Designing a minibinder against a nucleotidyltransferase family protein

The target is a nucleotidyltransferase family protein from Anaerovibrio lipolyticus, or possibly one domain of it. The site consists of two loops and part of a helix near the N-terminus.

Target sequence: MNEYFIKLKNFTLDFWQDSDVRIYLFGSWARGEARQSSDVDIAIESKSGVYIDSALEYKVNEFREALDNSDIIYIVDVVYMGMAAECLRSSIHQEGILWKS

Starting design, an 83-residue minibinder: SNGMTLAELEALLAETMEELRELMRIEYAIRDPRKAAEALGLPGPVPDEKRRATVKRYRDMADYYFEKLMVVQDQIDATKAAQ

Here is the predicted structure of the unmutated complex.
């Protein structure tokens, strides 16, 4: 794992450190199929349930903005699990790599 | 080193980062057929075959610049470690 990818992981964990969420890496990076410059897929899941949570959804948007304003080199696609389709949720649970629990 | 100061290496890193970000932004935009012409500065719609070939070219360029970025970063780290 290169230092730029490690920087993204640390940025993510720092941003969410006090939140009651699970965080998954998924997509090509989780499958070991990523190119050096591949976009990174990250999923945020509430530990407290599957109901829509406006405060968490807002914080997910803040995370997207924080990434855009940062020096993180990757394009990061952030999925809020509360709004994700069931097939995507199942895929992330099956093949995602847990970064935070 | 090969004659580059830390300041010169950090400037090269910043230039490489800016080029890489632009390549990645363009590659991401041209995946969407509705955005491809604007992203490429073209007057009309981009045929799907040309668009997909262009995506591949930008991916290859971005991968090259990402490798360059890592090499430059390694040189910066080595220079700092020697101080």
């Amino acid at each position: 794992m290169n230092e730029y990818f490690i920087k993204l992981k640390n940025f993510t964990l720092d941003f969410w450190q006090d939140s009651d969420v699970r965080i998954y890496l998924f997509g090509s990076w989780a499958r070991g199929e990523a190119r050096q410059s591949s976009d990174v897929d990250i999923a945020i899941e509430s530990k407290s349930g599957v109901y829509i949570d406006s405060a968490l959804e807002y914080k997910v948007n803040e995370f997207r903005e924080a990434l855009d304003n940062s020096d993180i080199i990757y394009i990061v696609d952030v999925v809020y699990m509360g709004m994700a389709a069931e097939c995507l949720r199942s895929s992330i649970h099956q093949e995602g790599i847990l970064w935070k629990s | 080193s090969n004659g580059m100061t830390l300041a010169e290496l950090e400037a090269l890193l910043a230039e490489t980062m800016e080029e890489l970000r632009e390549l990645m932004r363009i590659e991401y935009a041209i995946r969407d057929p509705r955005k491809a012409a604007e992203a490429l500065g073209l007057p009309g719609p981009v045929p799907d075959e040309k668009r997909r070939a262009t995506v591949k070219r930008y991916r290859d360029m971005a991968d090259y610049y990402f490798e360059k970025l890592m090499v430059v970063q390694d040189q910066i780290d080595a220079t700092k470690a020697a101080q």

One target loop, R35 to D39, is polar. The other, S70 to I75, offers an aspartate followed by a hydrophobic stretch, and the helix adds E3, Y4 and K7. The binder faces this surface with its helices 1 and 3. All structures and outcomes here come from computation, and none has been measured experimentally.

The first design carries Y28A in helix 1 with D63W and E67R in helix 3. Predicted engagement of the target wanes sharply. In the starting design, Y28 rests on target I75 and hydrogen-bonds to target D77, while E67 hydrogen-bonds to target Q36. Binder D63 forms a salt bridge with target R35 and hydrogen-bonds to the side chain and backbone of target S37. Alanine lacks tyrosine's reach and tryptophan cannot replace a carboxylate, but the variant yields no reliable complex, so these explanations are inferences.

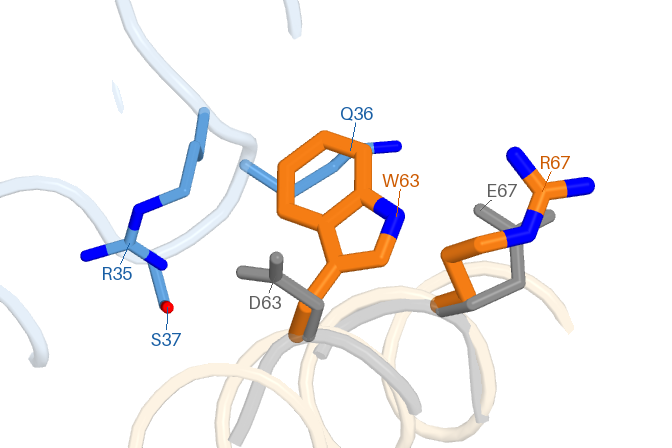
D63W and E67R overlaid on the earlier pose near target R35, Q36 and S37, with old side chains gray, new ones orange and target residues blue. Dashes in these pictures mark polar contacts in a single prediction; only those that persist from model to model count as bonds in the text.

Next, again on the starting design, come R21L, E67L and L69H. Computed affinity is far worse. Binder R21 normally hydrogen-bonds to the backbone of target I72 and leans on I73, while binder L69 touches target Y4. The new binder cannot be placed with confidence, perhaps because leucine side chains cannot supply the hydrogen bonds at positions 21 and 67.

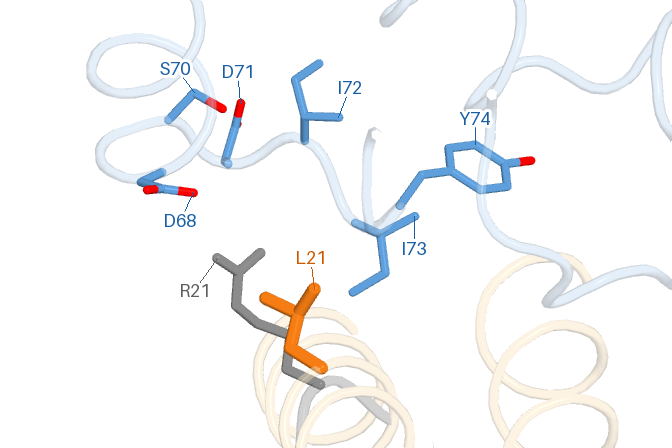
R21L overlaid on the earlier pose beside target D71, I72 and I73.

If R59Q and Q73S are built into helix 3, the target is predicted to find the binder a tighter partner. Binder R59 lies against target R35, bringing like charges together. Glutamine keeps that packing and presumably relieves the repulsion. Serine at 73 gives up packing against target Y4 but retains a hydrogen bond to it. Neither mutation is tested alone, and both are carried forward.

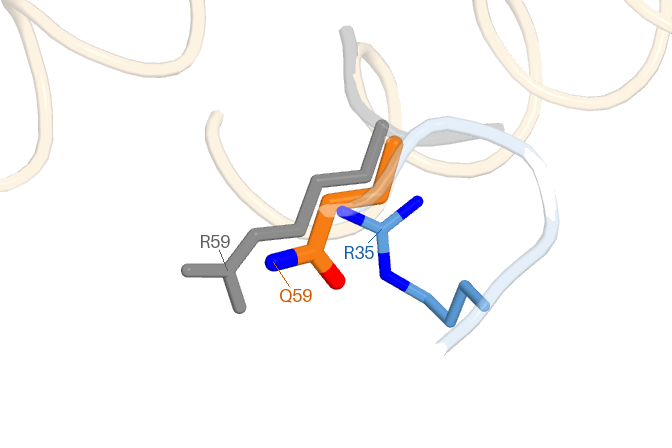
R59Q beside target R35.

Here is that binder with F66I, L69M and S73H, which in the model falls far short of the best design so far. The F66 ring sits among target Y4, Q36, S37, I73 and Y74, and the smaller isoleucine reaches neither tyrosine. Binder M69 still packs against target Y4, and H73 still hydrogen-bonds to it. The binder shifts, however, taking M17 and R21 off target I73 and M24 off target S37. Loss of the ring is a plausible cause.

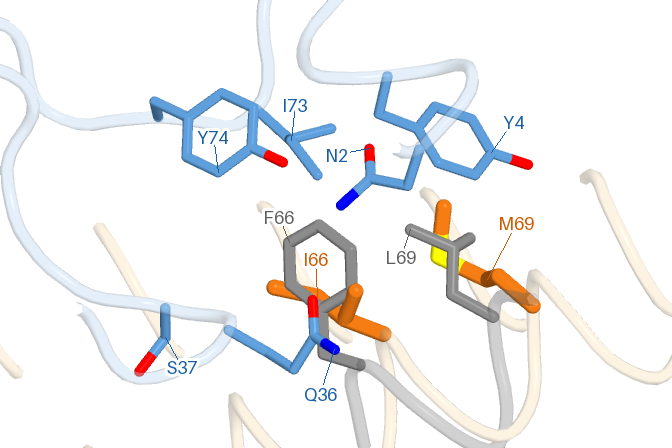
F66I and L69M among target Y4, Q36, S37, I73 and Y74.

The helix 1 mutations R21F, M24S and R31Y are expected to weaken the complex greatly. In the best design so far, R21 hydrogen-bonds to the backbone of target D71 and I72, M24 covers target S37, I73 and Y74, and R31 pairs with target D39, although it lies near target R35. No dependable pose emerges. Phenylalanine offers no side-chain donor, serine little packing surface and tyrosine no positive charge, so any of them could contribute.

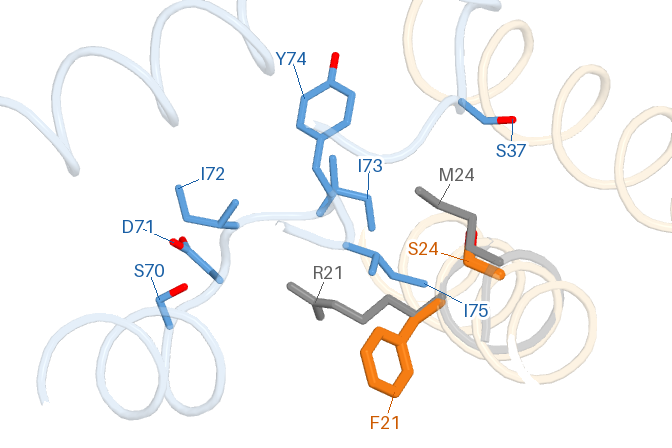
R21F and M24S overlaid on the earlier pose near target S37 and S70 to I75.

In the variant with R21L, D63A and F66L, the modelled association is much weaker than in the best design so far. It removes the arginine that holds the target backbone at D71 and I72, the carboxylate that links target R35 and S37, and the ring between the loops. Its placement is uncertain, probably because the replacements undermine the hold on both loops at once.

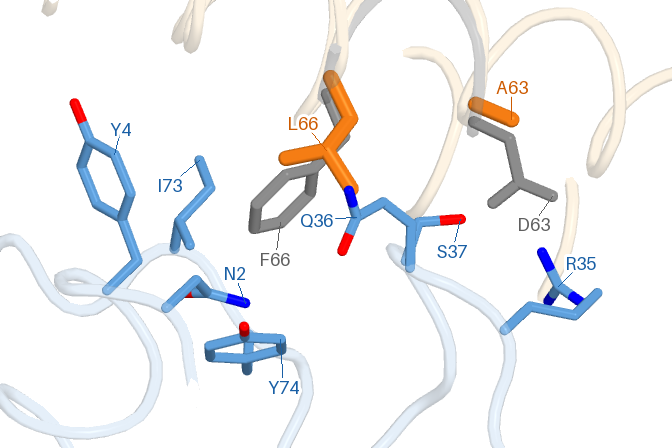
F66L and D63A overlaid on the earlier pose near target Y4, R35, S37 and Y74.

With R21W and R31Y, computed engagement again drops steeply, and no convincing complex forms. Binder R21's backbone hydrogen bonds and R31's salt bridge to target D39 are traded for bulky, neutral rings. M24 is intact this time, so keeping the methionine does not rescue aromatics at these positions.

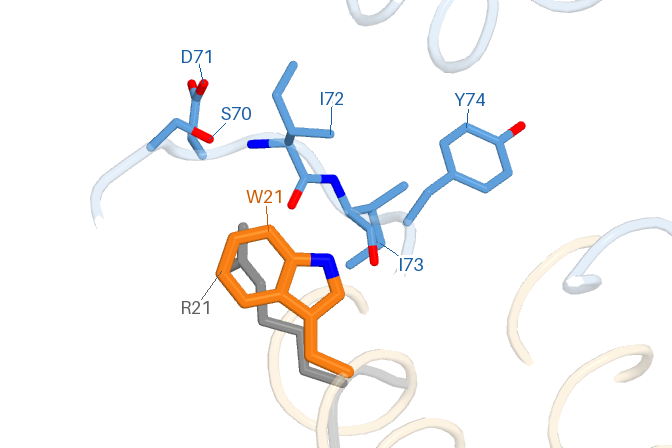
R21W overlaid on the earlier pose beside target S70 to Y74.

The next design pairs R25E with Q59L. Predicted affinity worsens greatly. Binder R25, in helix 1, only grazes target I75, while Q59 lies along target R35. A new glutamate may be unwelcome near the target's acidic residues, and leucine may suit an exposed arginine less well than glutamine does. Without a trustworthy pose, the contacts do not settle it.

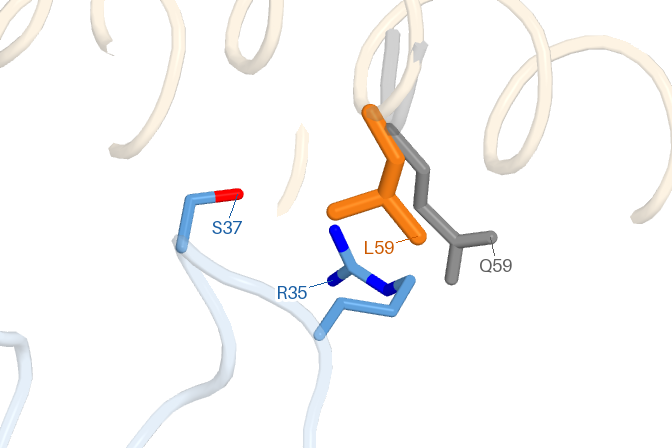
Q59L overlaid on the earlier pose near target R35 and S37.

Introducing L20Q, R57A and E67N gives the target what is predicted to be a tighter partner. Binder E67 has only been brushing target Q36, whereas the shorter, neutral asparagine hydrogen-bonds to it. In helix 1, L20's packing on target I73 gives way to glancing contacts between Q20 and target S37 and I75. Position 57, in helix 3, makes no lasting contact either way. The binder also reseats itself: L13 meets target D71, R21 moves from target D71 and I73 to I75, and M24 exchanges target S37 for D39. The gain may reflect the new hydrogen bond or the new seating, and all three mutations are kept.

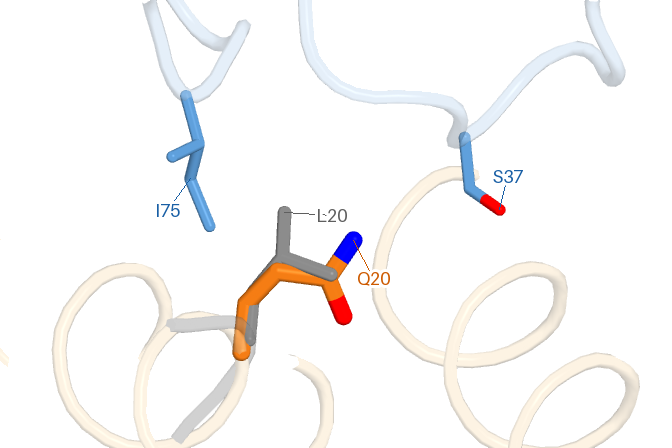
L20Q near target S37 and I75, with the old binder overlaid on the new pose.

Carrying R25P, E27Q and A62G, this binder is computed to perform far below the new best design so far. Binder E27, in helix 1, forms a salt bridge with target R35 that glutamine cannot reproduce. R25 has no steady partner, and A62, in helix 3, only skims target S37, but proline and glycine can both destabilize helices. Either effect could explain why the variant finds no clear position.

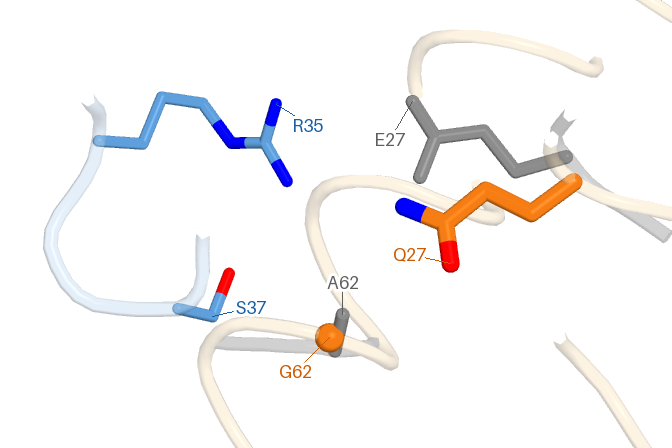
E27Q and A62G overlaid on the earlier pose near target R35 and S37.

D63L and N67P are expected to weaken the complex severely. Binder D63 hydrogen-bonds to target S37, and N67 to target Q36. Neither replacement has a polar side chain, and proline may also distort helix 3. The model offers no reliable pose, consistent with a lost grip on the polar loop.

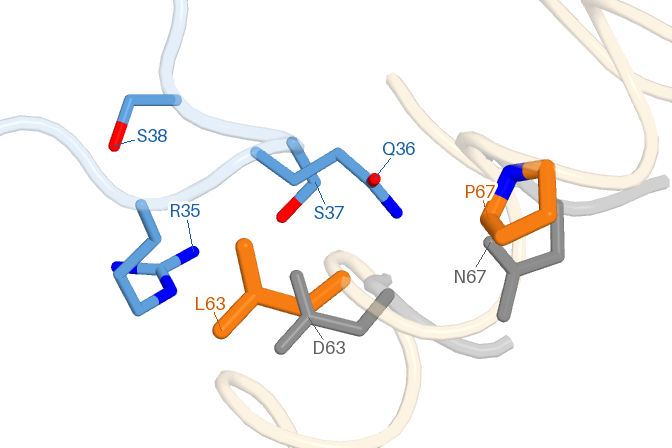
D63L and N67P overlaid on the earlier pose beside target R35 to S38.

In the I30V and A62G variant, predicted binding is far weaker than in the best design so far. Position 30, in helix 1, has no regular target contact before or after, and glycine skims target S37 just as alanine does. Elsewhere, binder N67 loses its hydrogen bond to target Q36, and S73 its packing on target Y4. The effect appears indirect, perhaps through the binder's own packing.

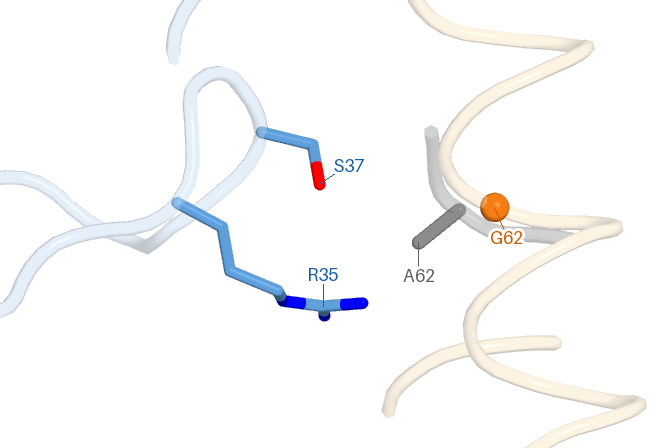
A62G near target R35 and S37.

With T16L in helix 1 and A62G and V71P in helix 3, modelled engagement intensifies. Positions 16 and 71 have no steady contact in either form, and G62 remains marginal to target S37. Binder D63 gains a hydrogen bond to the backbone of that serine, while M70 leaves target I73. The added bond may help, but the contacts do not explain why a helix accepts both glycine and proline here. A62G is evidently tolerable in some combinations, and all three mutations go forward.

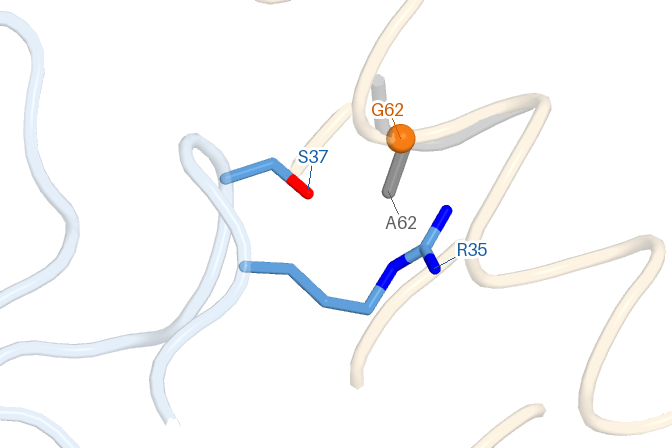
A62G in this design, beside target R35 and S37.

Then come Q20I, Y28H and K80T. Computed affinity falls a long way. Binder I20 packs on target I73, which glutamine only brushes, but H28 settles on target I75 in place of tyrosine's hydrogen bond to target D39. In helix 3, T80 loses lysine's salt bridge to target D71. The binder slides, with L13 leaving target D71 and R21 and M24 recovering contacts seen at the start. The added hydrophobic packing apparently cannot offset the lost polar anchors.

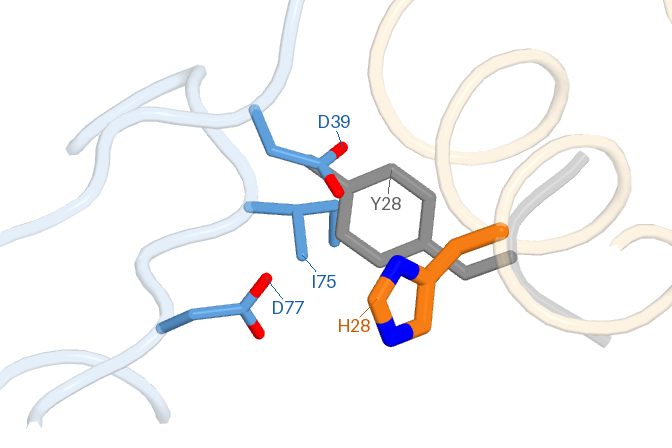
Y28H near target D39, I75 and D77, with the old binder overlaid on the new pose.

If D60V, F66Y and S73N are put into helix 3, the target is predicted to find a far looser partner. Valine cannot keep D60's salt bridge to target R35. Binder F66 is enclosed by target Q36, S37, I73 and Y74, where an extra hydroxyl may not fit, and asparagine enlarges the small side chain resting on target Y4. With the pose unresolved, these remain possibilities.

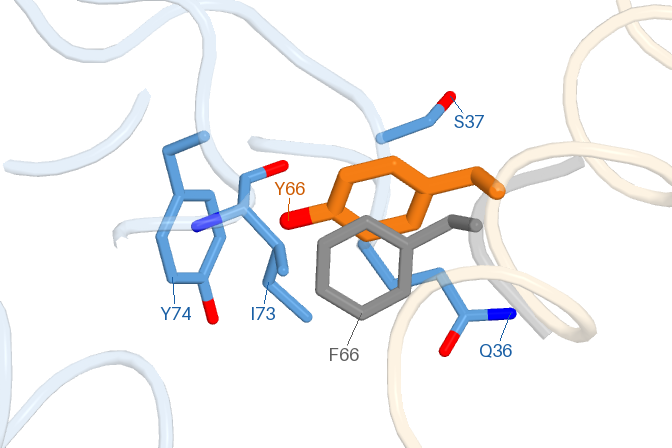
F66Y overlaid on the earlier pose among target Q36, S37, I73 and Y74.

A binder bearing L13Q, Q59E and D74E greatly underperforms the best design so far in predicted binding. E59 does form a salt bridge with target R35, replacing Q59's packing and backbone hydrogen bond. However, Q13 loses leucine's contact with target D71 and merely grazes target E3, and E74 loses aspartate's hydrogen bond and packing with target Y4. The binder adopts a different pose, in which the new charge pair seems too little compensation.

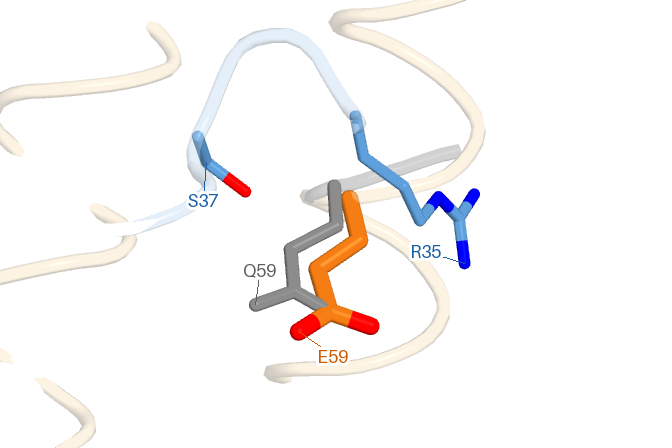
Q59E near target R35 and S37, with the old binder overlaid on the new pose.

The best design overall carries T16L, L20Q, R57A, R59Q, A62G, E67N, V71P and Q73S. It is predicted to bind far better than the starting design, and its interface is modelled with confidence.

Final sequence: SNGMTLAELEALLAELMEEQRELMRIEYAIRDPRKAAEALGLPGPVPDEKRRATVKAYQDMGDYYFNKLMPVSDQIDATKAAQ

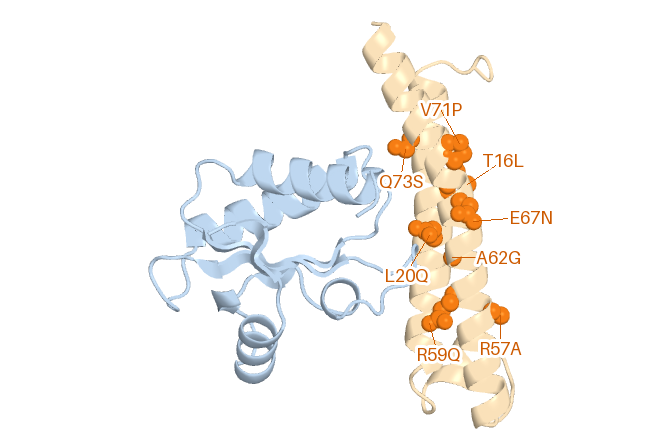
The whole final complex, with the target pale blue, the binder pale orange and side chains that differ from the start as orange spheres.

The predictions favor a binder that meets the polar loop with acids and amides. Aspartates at 60 and 63 pair with target R35, D63 also holds target S37, a neutral glutamine at 59 lies along R35, and asparagine at 67 bonds to target Q36. Phenylalanine at 66 bridges the loops. Around it, binder M17 and L69 cover target I73, the long side chains of R21 and M24 cover target I75, and M70, a small S73 and D74 meet target Y4. At the edges, binder Y28 hydrogen-bonds to target D39, binder D77 pairs with target K7, and L13 and K80 give target D71 packing and a countercharge.

Because the mutations come in groups, the warnings apply to combinations. The predictions disfavor designs that remove the carboxylate at binder position 63, replace F66 even with a similar residue, make position 21 hydrophobic, or give up the polar contacts at the edges for extra packing or a new salt bridge.